# Mutating a nanobody against a PIN domain nuclease

The target is a PIN domain nuclease from Flavobacterium sp.

Target sequence: MYLLDTNAIIDYLNNKLSSETNILMDNISIPQISIATRIELSILPNADEKQIEIINQYISYCTVFELTEDVVLKIIEIRKKYKIRDFDSIIAATALVHKLTLITSDKDFNNIRKLKIIAPNKL

Starting nanobody, numbered sequentially along the chain: QVQLVESGGGLVQAGGSLRLSCVVSGSVSSMVVMGWYRQAPGKQRELVAAIIGPASTNYVDSVKGRFTISKDNAKKTVYLQMNSLKPEDTADYFCNLEFAWDSEEDVWGQGTQVTVSS

Co-folded model of the target and the binder:
């Protein structure tokens, strides 16, 4: 149902979401992320060793979508149509191919046709 | 500001069980990442168990299979069920919100003492 971006996960782990959004996140029995989000979670600046262990524990709980050929073709299509960062194109392509609603606060995704988005702070 | 109050410690013979509770109060909307720590006299505080969200748990190897972390979001309470206790489990036990990304100073409660006799 949902694909999570990096900032939504960090805000969840750091207790920065509203009660309503936490209920949504808790009801996702197995969180789903793109390979781009998997990478971004592992390279966060200023994370100490304890925070890295918590992040790794969370990632191991996630389904991580691979770069399959249909995702790659969708990335190429998105990159030709939109001016978008490399990692964002992977996230958007993953959500479109797998027909998932992207949970993100990043408004750069709003212009991508057929991409369904929920902002975590607007629930 | 967040406050954490641990309870449920005491004196118990080896092989016994205790259940610790940690009540979280103050300006916190949820308890997504919670941990239990312990500190023996003259030693550094060490992580014992962590829970992320509703079900993801991790334990230090020395307590695996004997201790169980759980939480009740409605009561804002985190639990540590301690079974098959050993003298080496003797320590002050503390809970904490694990994932403090921003630079606010950590707040620790007074802890609850667990003493396991031979």
């Amino acid at each position: 149902m949902y694909l999570l971006d990096t900032n939504a996960i960090i805000d969840y782990l750091n207790n920065k979401l509203s009660s309503e959004t936490n209920i949504l996140m808790d009801n996702i029995s197995i969180p789903q992320i793109s390979i781009a989000t998997r990478i971004e979670l592992s390279i966060l600046p200023n994370a100490d060793e304890k925070q890295i262990e918590i992040i790794n524990q969370y990632i191991s709980y996630c389904t991580v979508f691979e770069l399959t050929e249909d995702v790659v073709l969708k990335i190429i299509e998105i990159r030709k149509k939109y001016k978008i960062r490399d990692f964002d194109s992977i996230i958007a392509a993953t959500a479109l191919v797998h027909k998932l609603t992207l949970i993100t606060s990043d408004k750069d995704f709003n212009n991508i046709r057929k991409l369904k988005i929920i902002a975590p702070n607007k629930l | 500001q967040v406050q954490l109050v641990e309870s449920g410690g005491g004196l118990v013979q080896a092989g016994g069980s205790l259940r610790l509770s940690c009540v979280v109060s103050g300006s916190v909307s949820s308890m997504v990442v919670m941990g239990w720590y312990r500190q023996a006299p003259g030693k550094q505080r060490e992580l014992v168990a962590a829970i992320i969200g509703p079900a993801s748990t991790n334990y230090v190897d020395s307590v695996k299979g004997r201790f169980t972390i759980s939480k009740d979001n409605a009561k804002k309470t985190v639990y540590l069920q301690m079974n098959s206790l050993k003298p080496e489990d003797t320590a002050d036990y503390f809970c904490n919100l694990e994932f403090a990304w921003d630079s606010e100073e950590d707040v620790w409660g007074q802890g609850t003492q667990v003493t396991v006799s031979s």

None of these binders has been made or assayed, so every structure and effect on binding is a prediction.

## D102N

With the starting nanobody as the reference, what happens when D102N removes a negative charge from CDR3?

Computed binding stays about level. D102 forms a salt bridge with target K16, whereas the neutral asparagine only rests against that lysine. Nearby, binder E98 and W101 gain contacts while F99 loses some. The salt bridge appears either dispensable or offset by these shifts. The reference is unchanged.

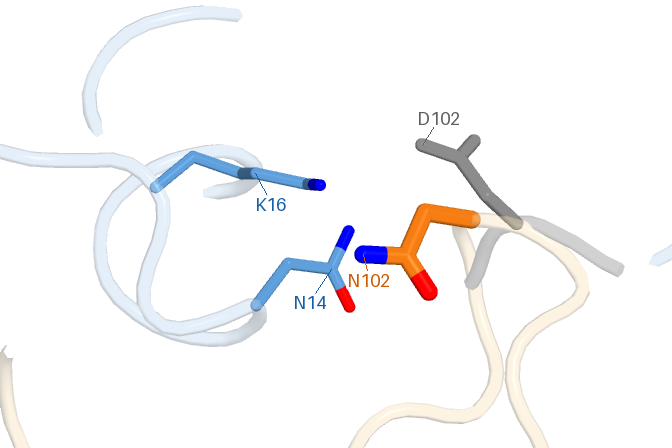
D102N is shown with the old side chain in gray, the new one in orange and target N14 and K16 in blue. The close-ups each come from a single predicted structure, whose polar contacts are dashed; only those that persist from model to model count as bonds in the text.

## I52V

Does shortening a CDR2 side chain through I52V make a difference?

Computed binding hardly moves. Valine lies against target I54, Q57 and Y58 just as isoleucine does, which suggests that the extra carbon adds little. Binder F99 loses contact with target L13, Q51 and I54 at no evident cost. The mutation is not kept.

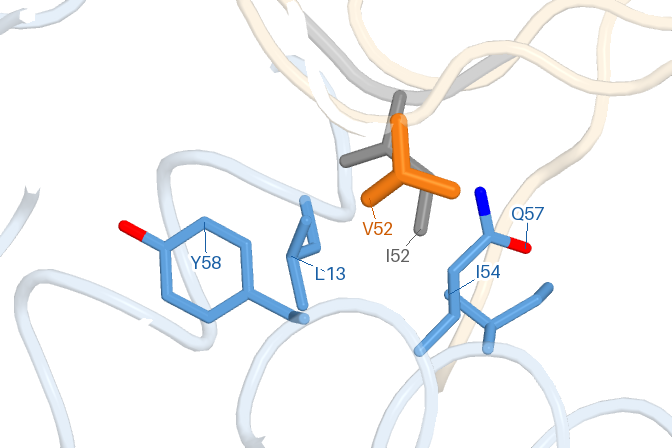
I52V appears with target L13, I54, Q57 and Y58.

## S30R and G53N

How does a candidate fare with S30R in CDR1 and G53N in CDR2?

Computed binding goes down sharply. In the reference, S30 hydrogen-bonds to target N15 and N22, and G53 only grazes target Y12 and D26. The candidate cannot be placed reliably on the target, so its contacts are unknown. Either larger side chain might crowd the interface, but their effects cannot be separated. Both are dropped.

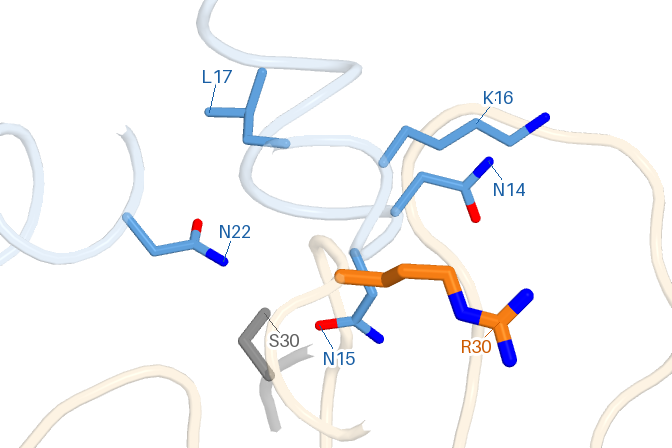
S30R is overlaid on the reference structure, near target N15, K16, L17 and N22.

## P54I and N58Q

What follows from pairing P54I with N58Q, both in CDR2?

The pair sends computed binding far down and is discarded. P54 normally sits against target D26, and N58 against target Q57, but no dependable bound arrangement emerges after the mutations. Losing proline's rigid ring could loosen the loop, or the longer glutamine could fit poorly.

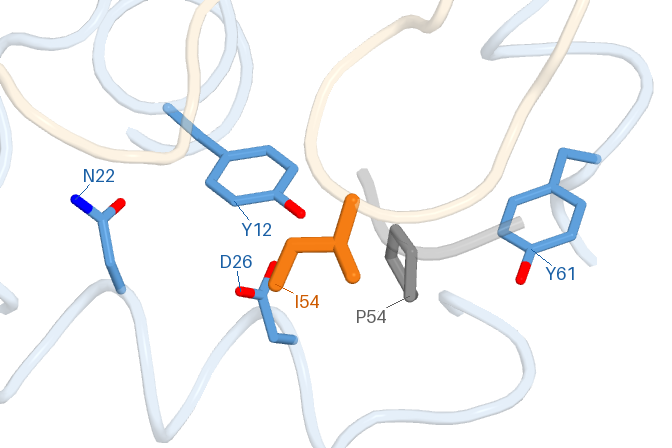
P54I is superimposed on the reference, with target Y12, N22, D26 and Y61.

## V33F

What is the effect of V33F, which puts an aromatic ring in CDR1?

Computed binding goes down steeply. V33 nestles against the hydrophobic target residues L13 and I54, while the phenylalanine candidate has no convincing position on the target. Both side chains are nonpolar, so size is the likely problem: the ring may not fit where a compact valine does. V33 stays.

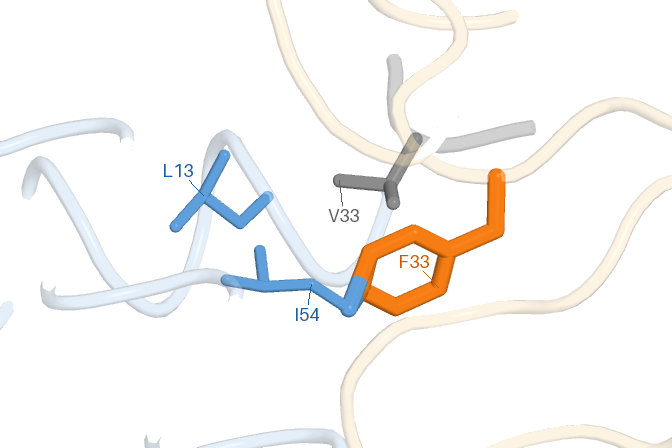
V33F is drawn beside target L13 and I54.

## S30L and N58H

Where does computed binding go with S30L in CDR1 and N58H in CDR2?

It goes down a long way, and neither mutation is kept. Leucine cannot reproduce the side-chain hydrogen bonding of S30 to target N15 and N22, and histidine changes the shape of a residue that meets target Q57. The modelled complex is too uncertain to show new contacts, and either mutation could be responsible.

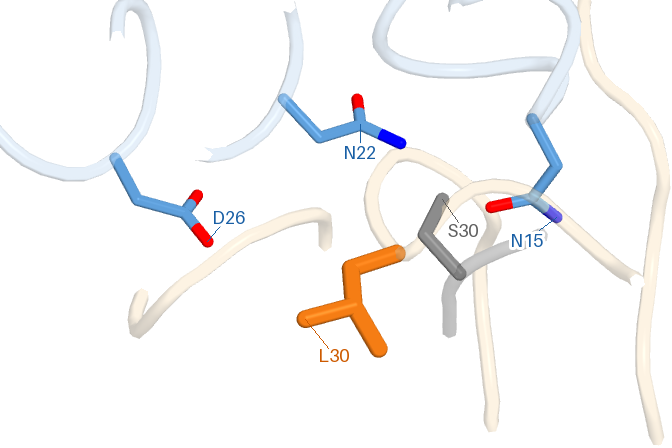
S30L is laid onto the reference structure, beside target N15, N22 and D26.

## A100P

What does A100P, a proline in CDR3, do to the design?

Computed binding goes up markedly. A100 makes a backbone hydrogen bond to target Q51, and proline preserves it while adding packing against target N14 and I54. The ring plausibly fills spare space and steadies the loop.

The surroundings adjust too. Binder E105 gains a salt bridge with target K16, and binder W101 reaches target L13. Binder F99 moves from target L13 and Q51 to N15, and binder S30 loses its hydrogen bond to target N22. This candidate becomes the reference.

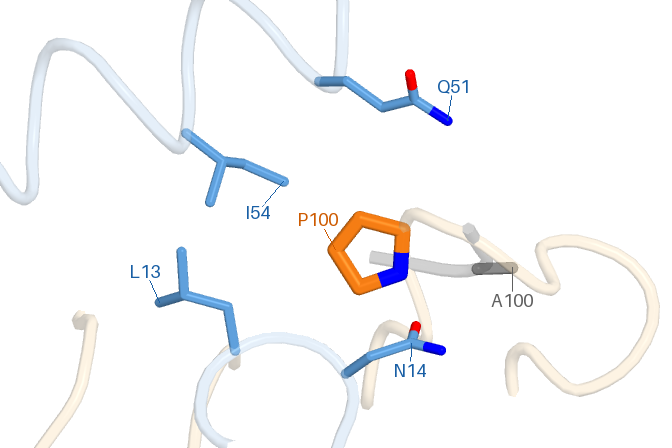
A100P is shown among target L13, N14, Q51 and I54.

## E105N

With P100 in place, what comes of neutralizing a CDR3 glutamate through E105N?

There is little change in computed binding. The salt bridge from E105 to target K16 disappears, and asparagine finds no lasting partner on the target, although binder S30 recovers its hydrogen bond to target N22. As with D102N, an individual charge pair with K16 seems to matter little. The reference keeps E105.

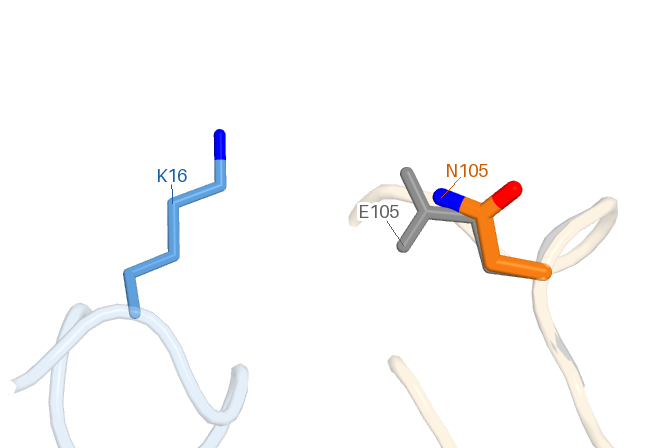
E105N is pictured with target K16.

## F99Y

How does the design respond when F99Y adds a hydroxyl to a CDR3 ring?

Computed binding goes down heavily. F99 lies against target N15, and tyrosine touches both N14 and N15. Elsewhere, binder V33 loses target L13, binder P54 shifts from target D26 to Y61, and binder S56 loses its backbone hydrogen bond to target Q57. Accommodating the hydroxyl may displace the nanobody enough to outweigh the added contacts. F99 is retained.

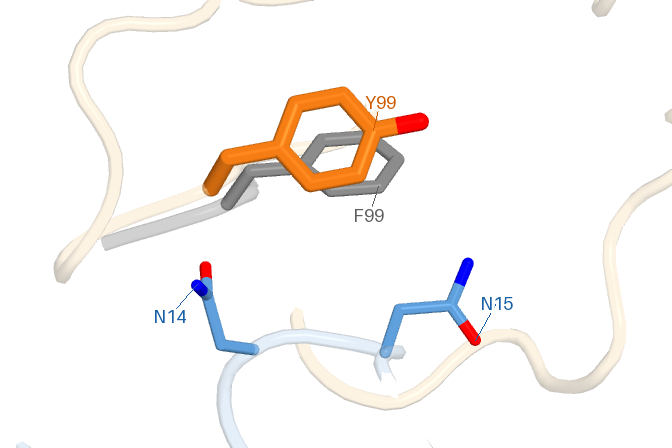
F99Y appears next to target N14 and N15.

## S30L

What happens when the CDR1 mutation S30L is made alone?

Computed binding again goes far down. In this reference S30 rests against target N22, whereas the leucine candidate yields no trustworthy complex. A branched hydrocarbon probably suits this polar patch poorly. S30L could therefore account for the earlier result with N58H, though histidine's own effect remains unknown. The reference stands.

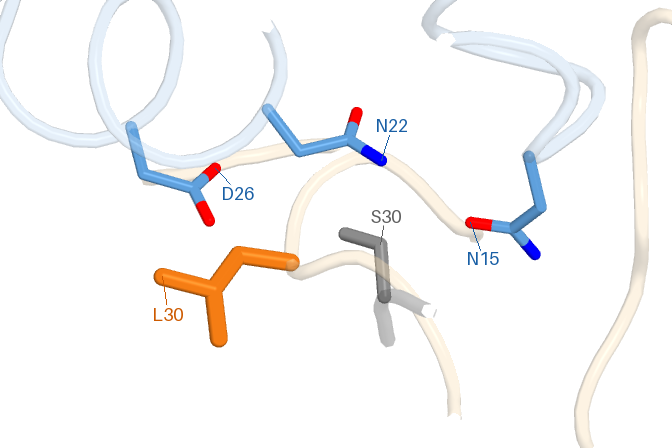
S30L is overlaid on the reference, with target N15, N22 and D26 in view.

## S30N

How does asparagine compare at the same CDR1 position, in S30N?

With this mutation, computed binding goes up. N30 keeps serine's contact with target N22, adds packing against target N15 and hydrogen-bonds to the backbone of target L17. A small amide seems to offer useful reach and polarity without leucine's greasiness or arginine's length and charge. The reference now carries S30N and A100P.

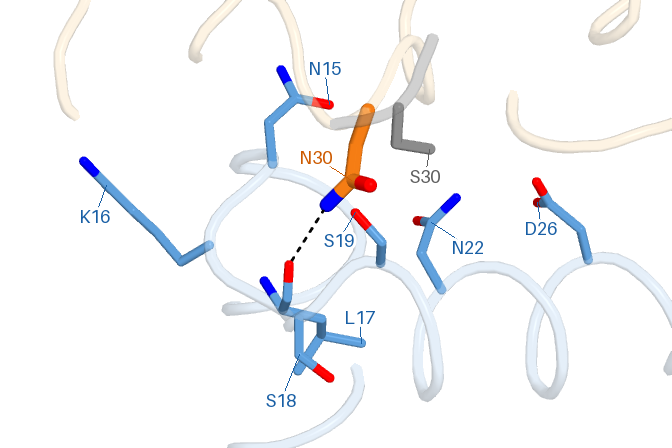
S30N is shown with target residues including N15, L17 and N22.

## G53Y

What results when G53Y gives a CDR2 glycine an aromatic side chain?

Computed binding goes down by a wide margin. G53 only brushes target Y12 and D26, and with tyrosine the nanobody's placement becomes unreliable. Light contact need not mean free space: the site may lack room, or the loop may need glycine's backbone flexibility. Either reading also fits the candidate containing G53N. Glycine stays.

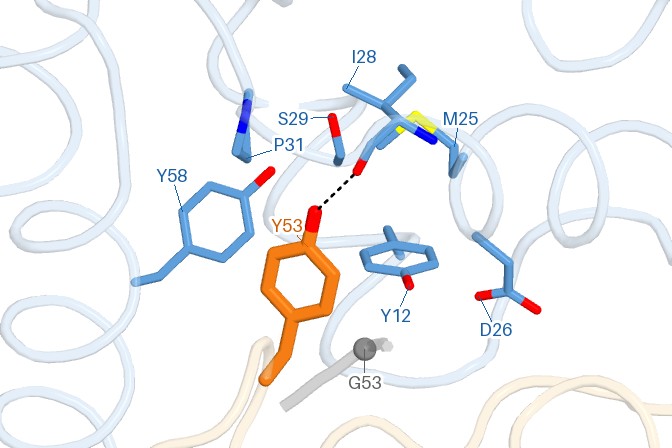
The view of G53Y includes target Y12, M25, D26 and Y58.

## S56R

Which way does S56R, a long and positively charged replacement in CDR2, move computed binding?

It goes down. S56 hydrogen-bonds to target Q57 through both backbone and side chain, and leans on target Y61. Arginine keeps the Y61 contact but reaches instead to target P31 and the backbone of target I28 and S29, where it forms hydrogen bonds. Binder V33 and I52 also lose touch with target I54. The new contacts apparently do not repay those lost, so S56 is kept.

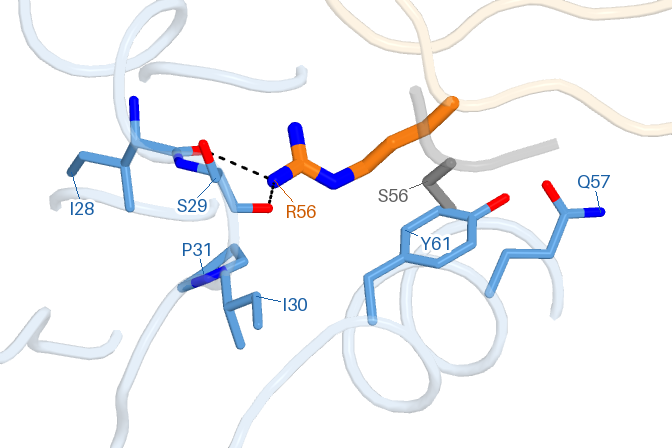
S56R is drawn with target I28, S29, P31, Q57 and Y61.

## I52R

And what does arginine do elsewhere in CDR2, as I52R?

Computed binding holds roughly steady. I52 contacts target I54, Q57 and Y58, while arginine lies along target I54 and K50, close to the lysine's like charge. Binder N30 and V33 gain hydrogen bonds to target N22 and N15 respectively, but other contacts vanish, including the backbone bond from binder S56 to target Q57. Gains and losses may cancel. The reference keeps I52.

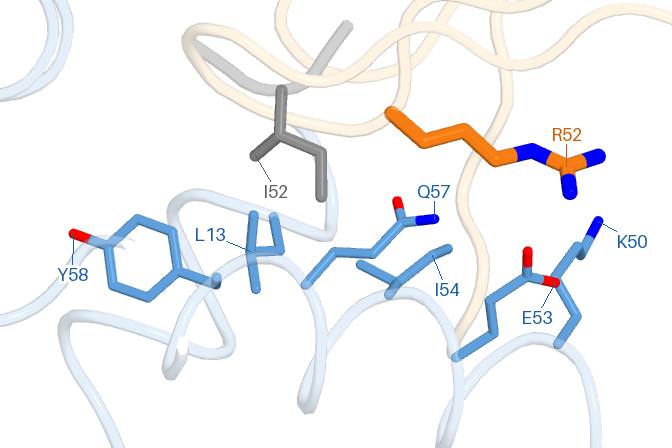
I52R appears alongside target K50, I54, Q57 and Y58.

## N58D and E98R

What is the outcome of changing charges with N58D in CDR2 and E98R in CDR3?

Together they take computed binding down substantially. D58 meets target Q57 as asparagine does. R98 keeps the backbone hydrogen bond to target N15, but replaces glutamate's salt bridge to target K50 with a close approach of positive charges. That reversal is the likelier cause, although no candidate isolates it and R52 is tolerated near the same lysine. Neither mutation is carried forward.

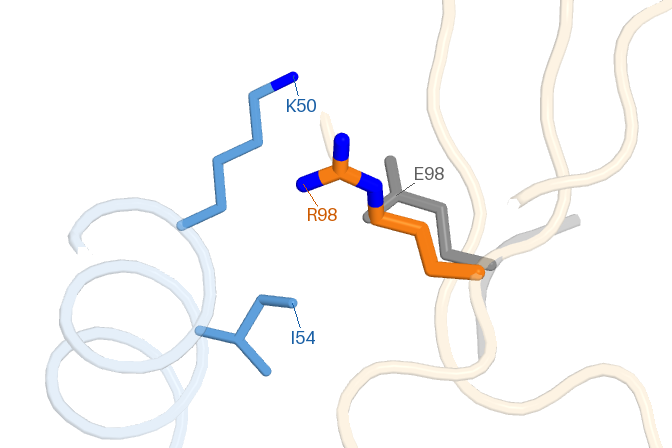
E98R is pictured beside target K50 and I54.

## M31F and A50K

How does the nanobody fare with M31F in CDR1 and A50K in CDR2?

Computed binding goes up, and both mutations join the reference. F31, like methionine, only skims target N15. The binder's new K50 lightly touches target I54 and Q57, where alanine just reaches Q57. These faint contacts do not explain the gain, and neither mutation can be credited alone.

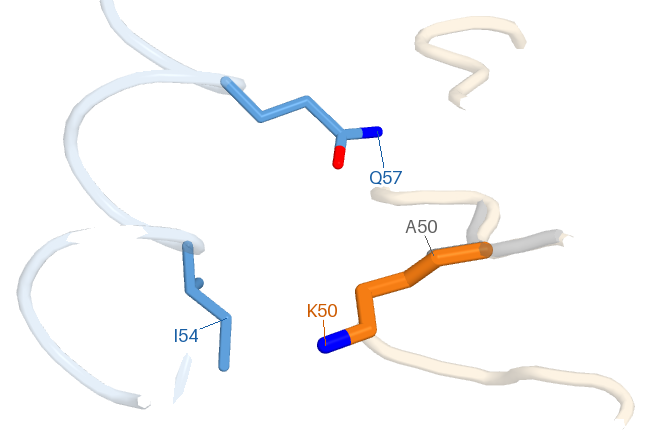
A50K is shown with target I54 and Q57.

## What this target wants from a binder

The best design overall carries S30N, M31F, A50K and A100P. Its computed binding is far above that of the starting nanobody, and its interface is predicted with confidence.

Final sequence: QVQLVESGGGLVQAGGSLRLSCVVSGSVSNFVVMGWYRQAPGKQRELVAKIIGPASTNYVDSVKGRFTISKDNAKKTVYLQMNSLKPEDTADYFCNLEFPWDSEEDVWGQGTQVTVSS

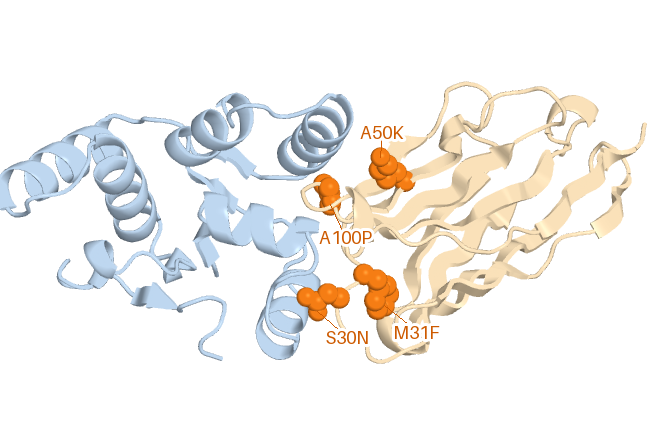
The final complex shows the target in pale blue and the binder in pale orange, with side chains that differ from the start as orange spheres.

The predictions favor nonpolar side chains of matching size over target L13, I54 and I55: compact valines at binder positions 32 and 33, proline at 100 and the broad ring of W101. Of these, A100P gives a large computed gain, while the roles of V32 and W101 are inferred from contacts alone. Binder position 99, beside target N14 and N15, does better with phenylalanine than tyrosine.

Around this patch, the predictions favor short polar residues, with binder N30 bonding to the backbone of target L17 and binder S56 to target Q57. An acidic residue at binder position 98, facing target K50, is probably worth keeping, and binder F31 and K50 are supported only as a pair. Binder position 52 accepts valine or arginine, and either D102 or E105 can give up its salt bridge to target K16 with little predicted effect.

The predictions argue against aromatic bulk at binder positions 33 and 53, leucine at 30, arginine at 56 and an added hydroxyl at 99. With less certainty, they also discourage arginine at 30 or 98.